# Designing a Minibinder Against an Alkaline Shock Protein

An exposed β-strand edge offers backbone groups that must give up water to hydrogen-bond with a partner, and any protein can supply a backbone in return. Recognition therefore also depends on side chains that suit the surroundings. On this alkaline shock protein from Chloroflexota, the strand lies beside a helix bearing both nonpolar and charged groups. Every structure and binding outcome described here came from computation rather than experiment.

Target sequence: MEETTSGKTTIAPSVLNTIVRLTTLETPGVSRMTPVFFPVAKSEHRDDEGVKIVVKDSTIYVDVYVVINGEENVRVVAEAIQKRVTRAISEMVGMDVAYVNVHVTDVDLEA

Starting minibinder, 63 residues: SPYPNRVFIYFGDKILPVYEKDGKLIVEVDGKVYENDEDDEAFQALFNPPNGEPDLSGFELIQ

Computed backbone of the complex, before any changes:
């Protein structure tokens, strides 16, 4: 009798965070991540890497916070982030992605 | 994919949700809902307003 559903379907949050952050930064037109800080938990340091991930019932909800290069079409860049992050998670983790929201917190006015 | 991906544009002290619904581009501003037929020029104008307000001239108020 082969049983054993440990009931545990957790994916390491740091792995998901790293995948999302790197995929976002590699997307043409992304200047940098926008730091996000959640100071509520005294002993927990939220990474201010600009990625928020929620995993619920094998479904992943992603929010990324970015500054986009001012020479770029913001919509094209944001859609590219959404597609590339969705693909990366599906291919590497095999879980459903409910959404990838892109928060364009600033547009970089570089020469 | 049936996922309702959104883009949130930070514009001064406002955050404007932008997303696609039924083949239309939707922008929410100050509790009002605007739409456009996916005209990229209207979308780009939103980011470069001449007076520091979002330029919604290419959009139609629907709610």
């Amino acid at each position: 009798m082969e049983e054993t559903t440990s009931g545990k379907t957790t994916i390491a949050p740091s792995v998901l965070n790293t995948i999302v952050r790197l995929t976002t930064l590699e997307t043409p037109g992304v200047s940098r991540m926008t730091p996000v800080f959640f100071p509520v938990a005294k002993s927990e340091h939220r990474d201010d890497e600009g990625v928020k991930i929620v995993v619920k019932d094998s479904t992943i909800y992603v929010d990324v916070y970015v500054v986009i290069n001012g020479e770029e079409n913001v919509r094209v860049v944001a859609e590219a982030i959404q597609k590339r992050v969705t693909r990366a998670i599906s291919e590497m983790v095999g879980m459903d992605v409910a959404y990838v929201n892109v928060h364009v917190t600033d547009v970089d006015l570089e020469a | 994919s049936p996922y309702p991906n959104r883009v949130f544009i930070y514009f001064g002290d406002k955050i404007l949700p932008v997303y696609e619904k039924d083949g239309k581009l939707i922008v929410e501003v100050d509790g009002k809902v605007y739409e456009n037929d996916e005209d990229d020029e209207a979308f780009q104008a939103l980011f470069n307003p001449p007076n520091g307000e979002p330029d919604l001239s290419g959009f139609e108020l629907i709610q």

In the starting model, the binder's first strand paired with the target's Val102 and Val104. The binder's Phe43 and Phe47 rested against the target helix at Arg75 and Val74, respectively. At each step, a script made one or more replacements in the working design, the best sequence so far, and the variant was compared with it.

## Step 1: Q44T

Gln44, in the binder's first helix, packed against the target's Asn73 and hydrogen-bonded to it. With threonine there, predicted binding was essentially unchanged, and glutamine stayed. The shorter side chain only grazed Asn73, suggesting that the hydrogen bond contributed little.

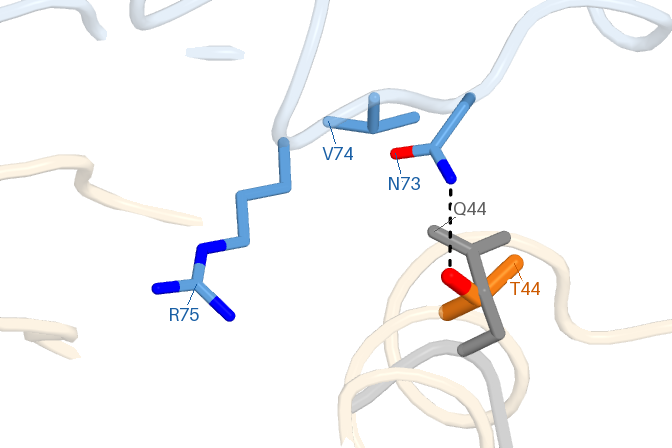
Q44T near the target's Asn73, Val74 and Arg75, with the old side chain gray, the new one orange and target residues blue. Here and below, any dashes link polar atoms that lie close in one sampled model; the text goes by what most predictions agree on, which may be fewer bonds.

## Step 2: Y3V

The binder's Tyr3, in the N-terminal loop, lay against the target's Ala98. Valine made no appreciable difference to predicted binding and was not adopted. It packed on the target's Tyr99 instead, perhaps exchanging one modest contact for another. The salt bridge from the binder's Glu38 to the target's Arg75 also disappeared, with no evident net cost.

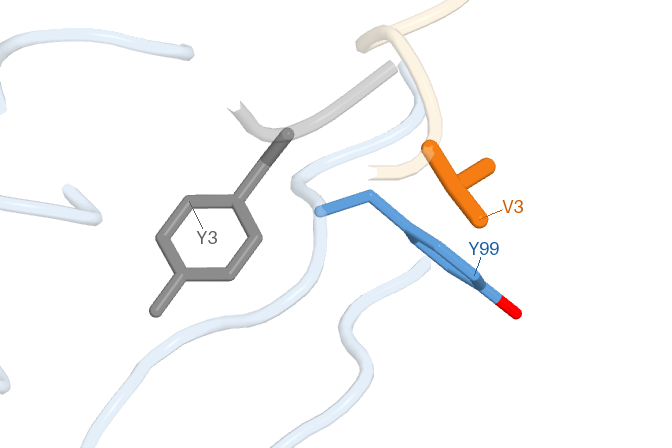
Y3V beside the target's Tyr99, with the old binder laid onto the new pose.

## Step 3: P4I

Pro4, in the same binder loop, only brushed the target's Tyr99 and Asn101. Isoleucine improved predicted binding and entered the working design. Its contacts were just as faint, so they did not explain the gain. Removing proline's backbone constraint may have eased the approach to the first strand.

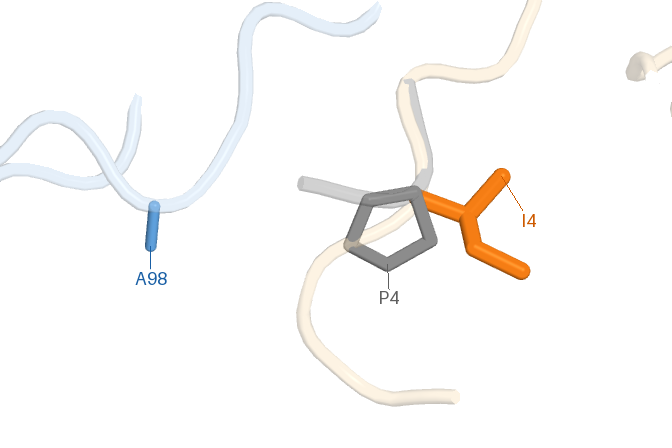
P4I near the target's Ala98.

## Step 4: F8N

Phe8, in the binder's first strand, packed on the target's Asn101 and His103 while its backbone paired with Val102 and Val104. Asparagine greatly reduced predicted binding and was rejected. The variant could not be placed reliably on the target. A small polar group with a weak preference for strands was probably a poor substitute for the broad ring.

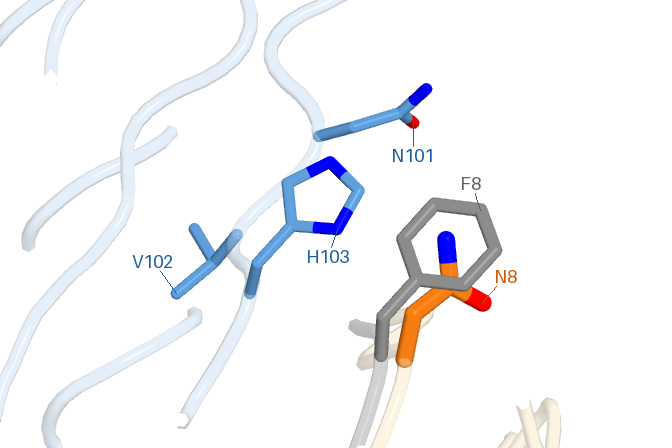
F8N with the target's Asn101, Val102 and His103.

## Step 5: G31D

Gly31 occupied a binder loop and had no consistent contact with the target. Predicted binding was about the same with aspartate, so glycine remained. The carboxylate found no steady partner on the target either, which probably explained the indifference.

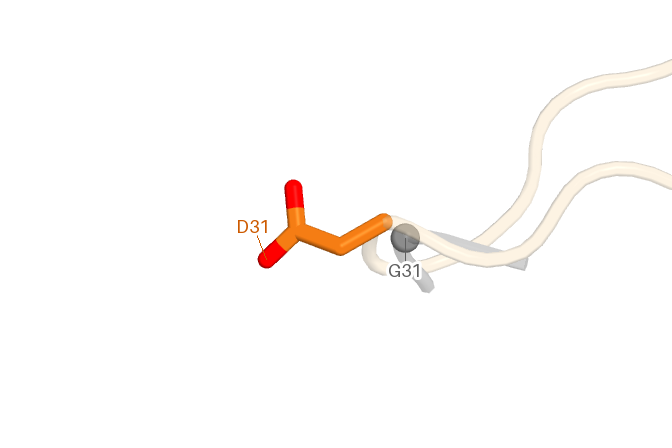
G31D, with no target residue close enough to be drawn.

## Step 6: F8A+E20P

This pair replaced the binder's Phe8, which covered the target's Asn101 and His103, and Glu20, a second-strand residue near the like-charged target residue Glu79. Predicted binding was sharply reduced, and neither replacement was kept.

Ala8 preserved the backbone pairing and touched His103 but no longer packed on Asn101. Pro20 made no lasting target contact. Lost ring packing or a strand distorted by proline could each have outweighed any relief of charge repulsion.

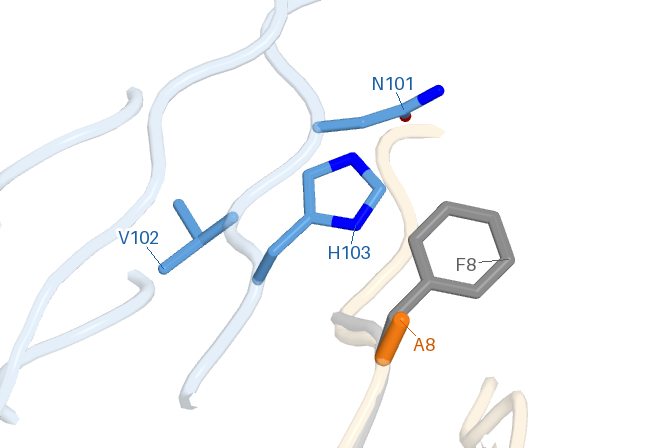
F8A with the target's Asn101, Val102 and His103.

## Step 7: V7S

Val7 projected from the binder's first strand onto Ala78 of the target helix. Serine caused a large reduction in predicted binding and was discarded. It scarcely reached the target's Ala78, Gln82 and Val102, the binder shifted, and the salt bridge from its Glu38 to the target's Arg75 was lost. This largely nonpolar spot apparently needed more hydrocarbon than serine offered.

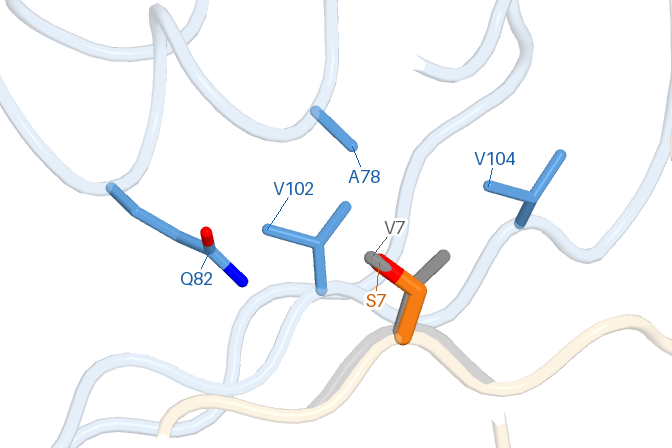
V7S among the target's Ala78, Gln82, Val102 and Val104.

## Step 8: R6N

The binder's Arg6 used its backbone to hydrogen-bond with the target's Gln82, Asn101 and Val102. Asparagine at this first-strand position reduced predicted binding, so arginine stayed.

Asn6 kept the backbone bonds to Gln82 and Val102 and met Asn101 through packing and a side-chain hydrogen bond. The binder's Gln44 traded packing on the target's Asn73 for a bond to the Glu72 backbone. These contacts gave no clear explanation, although asparagine may have supported the strand less well.

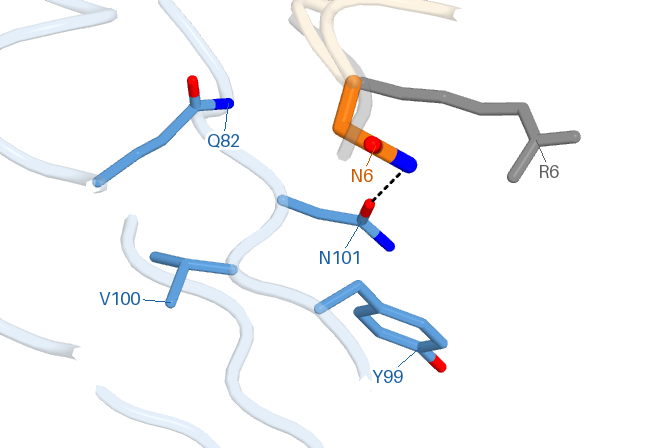
R6N near the target's Gln82, Tyr99, Val100 and Asn101.

## Step 9: V7I+F47L

The binder's Val7 rested on the target's Ala78, and Phe47, in its first helix, on the target's Val74. Together, the replacements improved predicted binding, and both were carried forward.

Ile7 and Leu47 kept the same partners, while the binder's Gln44 stopped packing on the target's Asn73. Isoleucine's extra carbon may have filled space beside Ala78, or leucine may have fitted Val74 better. The pair did not reveal which mattered.

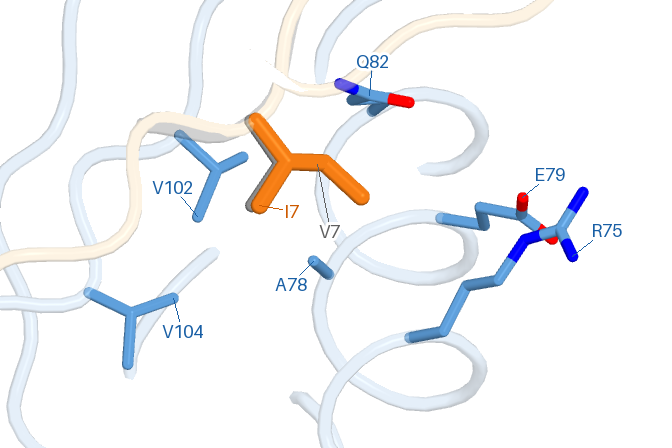
V7I with the surrounding target residues, including Ala78, Gln82, Val102 and Val104.

## Step 10: Y10M

Tyr10, in the binder's first strand, hydrogen-bonded to the target's His103, packed on His103, Val104 and Thr105, and paired with the Val104 backbone. Predicted binding was reduced with methionine, and tyrosine was retained. Met10 kept only the backbone pairing and the Thr105 contact. Its flexible chain presumably could not match a flat ring carrying a hydroxyl.

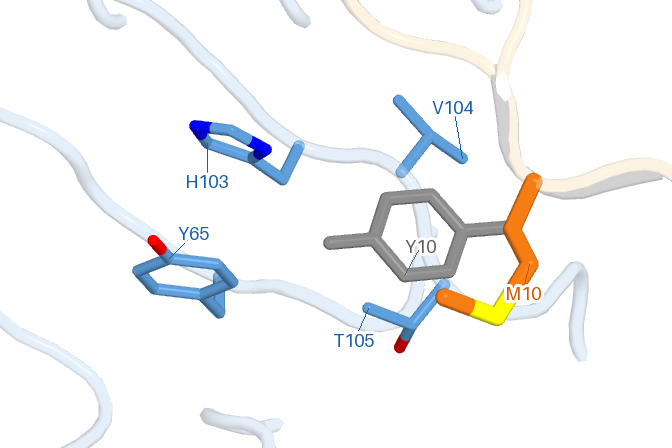
Y10M near the target's Tyr65, His103, Val104 and Thr105.

## Step 11: E38P

Glu38, in a binder loop, formed a salt bridge with the target's Arg75. Proline improved predicted binding and joined the working design.

Pro38 hydrogen-bonded to Arg75 through its backbone, and the binder's Glu20 took over the salt bridge, though it also lay near the target's Glu79. The binder's Asp40 and Gln44 lost hydrogen bonds to the target's Asn73. Proline may have stiffened the loop in a shape that gave Arg75 both partners.

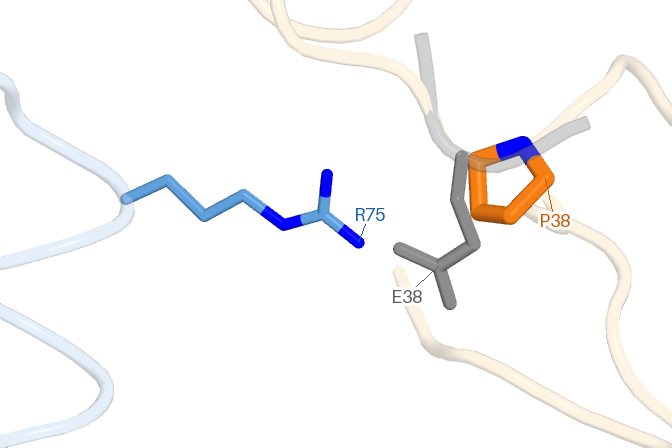
E38P beside the target's Arg75.

## Step 12: Y3L+Y10F+E20D

On the binder, Tyr3 touched the target's Ala98, Tyr10 hydrogen-bonded to His103 and packed along its strand, and Glu20 paired with Arg75. The combination reduced predicted binding and was set aside.

Leu3 only skimmed the target's Tyr61 and Ala98. Phe10 preserved the packing but lacked the hydroxyl for His103, while Asp20 kept both the salt bridge and the proximity to the target's Glu79. The missing hydrogen bond was a plausible cause, but it was not tested alone.

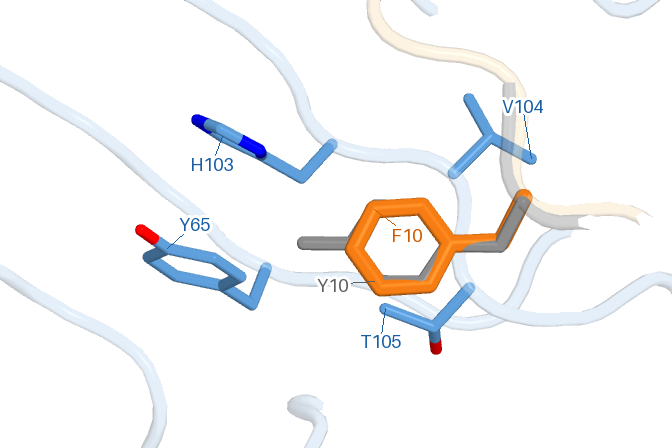
Y10F near the target's Tyr65, His103, Val104 and Thr105.

## Step 13: F11I

Phe11 belonged to the binder's first strand but made no steady target contact. Isoleucine left predicted binding effectively unchanged, and the working design stood. The new residue also stayed clear of the target, so this exchange of hydrophobic side chains probably had little to act on.

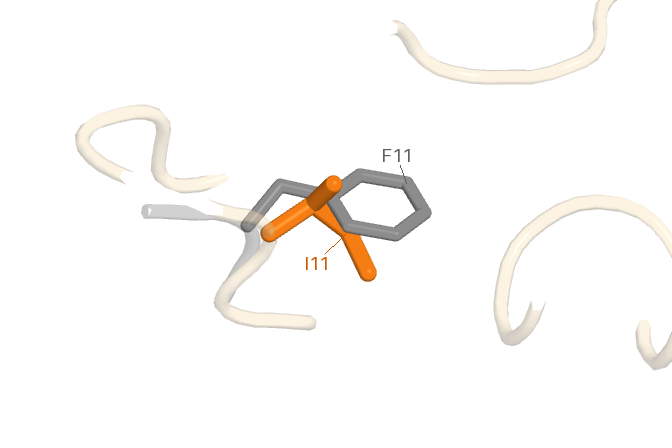
F11I, with no target residue near enough to appear.

## Step 14: P2R+G58L

Both positions lay in binder loops: Pro2 lightly touched the target's Tyr99, and Gly58 had no regular partner on the target. Predicted binding was reduced, and the pair was dropped. Neither new residue engaged the target consistently. Beyond the loss of one faint touch, the contacts offered no explanation.

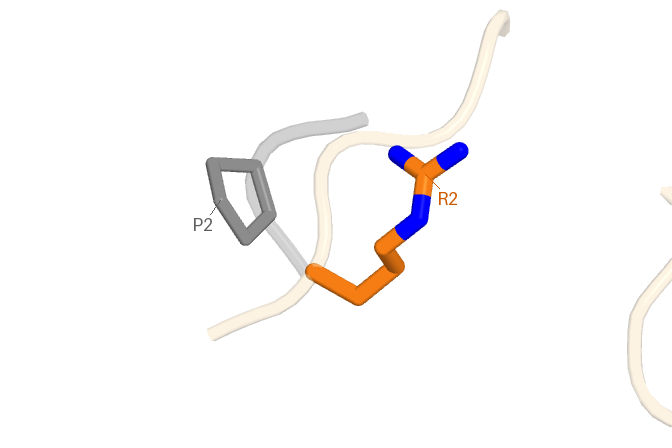
P2R, with the old binder laid onto the new pose and no target residue in drawing range.

## Step 15: N5Y+Y10K

The binder's Asn5, just before the first strand, packed on the target's Gln82 and hydrogen-bonded to the Val100 backbone. Its Tyr10 lay over the target's His103, Val104 and Thr105. Replacing both greatly reduced predicted binding, and the variant was rejected.

No dependable bound arrangement emerged. Tyrosine may have crowded the space around Gln82 while lysine removed ring packing, disturbing both ends of the paired segment.

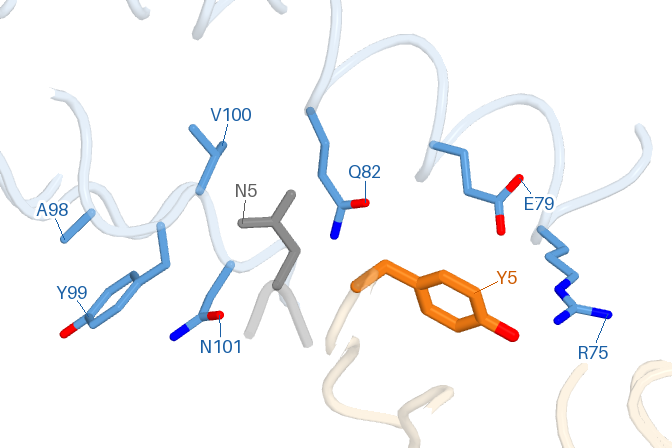
N5Y near the target's Gln82, Tyr99 and Val100, with the variant laid onto the earlier design's pose.

## Step 16: F8L+Y10K+Q44E

The binder's Phe8 and Tyr10 covered the target strand from Asn101 to Thr105, while its Gln44 by now only grazed the target's Asn73. These replacements reduced predicted binding and were not kept.

Leu8 maintained phenylalanine's contacts, Lys10 retained only Val104 backbone pairing and Thr105 packing, and Glu44 had no steady partner. The binder's Ile7 gained contact with the target's Arg75, and its Ile9 lost contact with Val104. Lysine's losses resembled methionine's in step 10, making it a likely contributor.

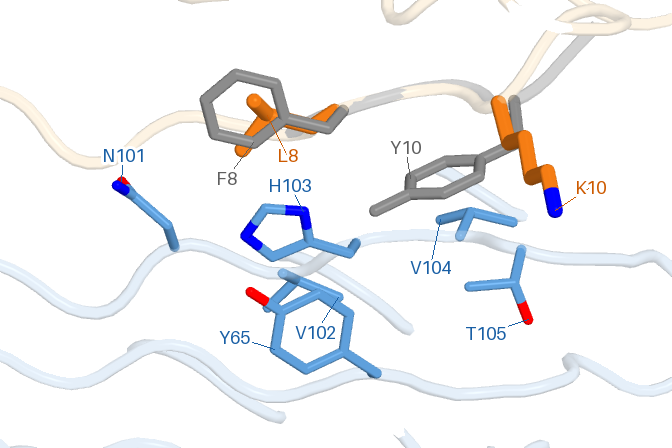
F8L and Y10K along the target strand from Asn101 to Thr105, with Tyr65 nearby.

## Step 17: F11I+P17A+G58L

The binder's Phe11 in the first strand, Pro17 in the second and Gly58 in a loop all lacked steady target contacts. Predicted binding was improved, and all three replacements passed into the working design.

None of the new residues engaged the target consistently. The binder's Asp40 regained its hydrogen bond to the target's Asn73, and its Ile9 lost packing on Val104. An indirect effect on the fold seemed likely. F11I had been neutral alone and G58L had belonged to an unfavorable pair, but P17A was never isolated and could not be assigned the gain.

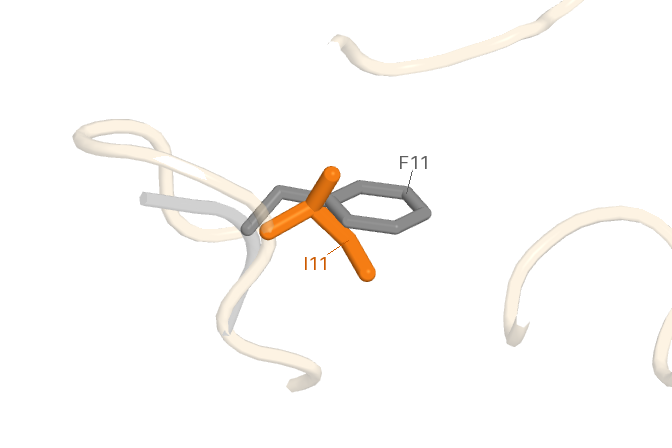
F11I, with no target residue close enough to be shown.

## Step 18: N5Q+F8W

The binder's Asn5 contacted the target's Gln82 and Val100 backbone, and its Phe8 packed on Asn101 and His103. Enlarging both brought a large reduction in predicted binding, so neither replacement was retained.

Gln5 kept the old contacts and added a hydrogen bond to Gln82 and packing on the target's Tyr99, while Trp8 kept phenylalanine's partners. Elsewhere, the binder's Pro38 lost its bond to the target's Arg75, and its Asp40 left Asn73 for a salt bridge with Arg75. The local contacts did not explain the drop, though added bulk may have disturbed the wider fit.

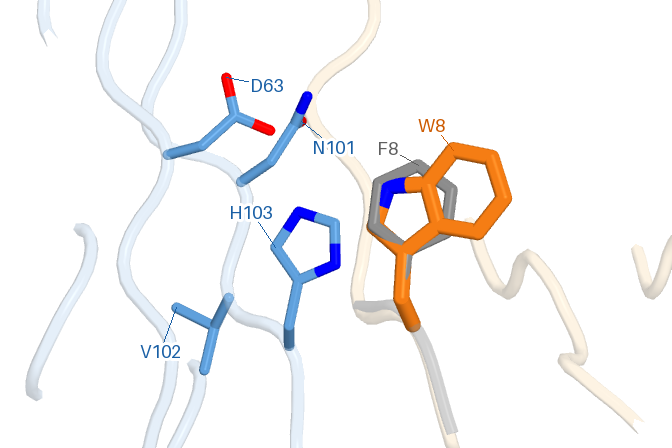
F8W near the target's Asp63, Asn101, Val102 and His103.

## What the target wants from a binder

The best design came from step 17 and carried P4I, V7I, F11I, P17A, E38P, F47L and G58L. Its predicted binding was greatly improved over the start, and its interface was modelled with confidence.

Final sequence: SPYINRIFIYIGDKILAVYEKDGKLIVEVDGKVYENDPDDEAFQALLNPPNGEPDLSLFELIQ

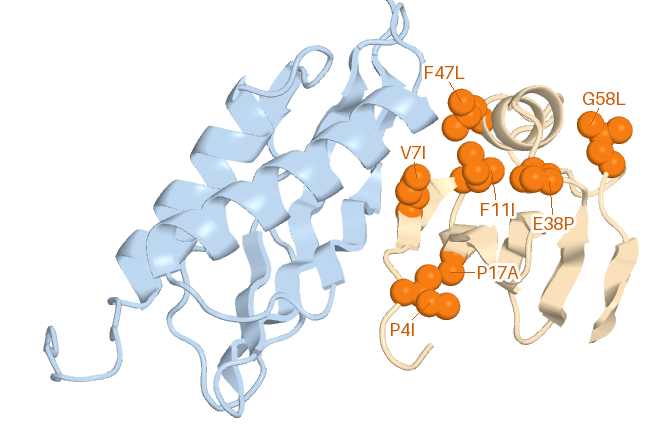
The final complex, with the target pale blue, the binder pale orange and side chains that differ from the start as orange spheres.

The predictions favored a binder strand paired through positions 6, 8 and 10 with the target's Val102 and Val104. Its preferred side chains were arginine over asparagine at 6, a branched hydrophobic group at 7 against Ala78, phenylalanine at 8 over Asn101 and His103, and tyrosine at 10, both packing on and hydrogen-bonding to His103. Ahead of the strand, the best design had isoleucine at 4 and a compact Asn5 bonded to the target's Val100 backbone. Its Tyr3 contacted the target's Tyr61, Ala98 and Tyr99, although valine had been tolerated there earlier.

Along the target helix, the models favored hydrophobic cover for Val74 from the binder's Phe43 and Leu47. The target's Arg75 was met by the binder's Glu20 carboxylate and Pro38 backbone, and Asn73 by Asp40.

The predictions argued most directly against small polar residues at binder positions 7 and 8 and against losing the tyrosine at 10. Larger residues at 5, tryptophan at 8 and proline at 20 also warranted caution, although each was tested only alongside another replacement.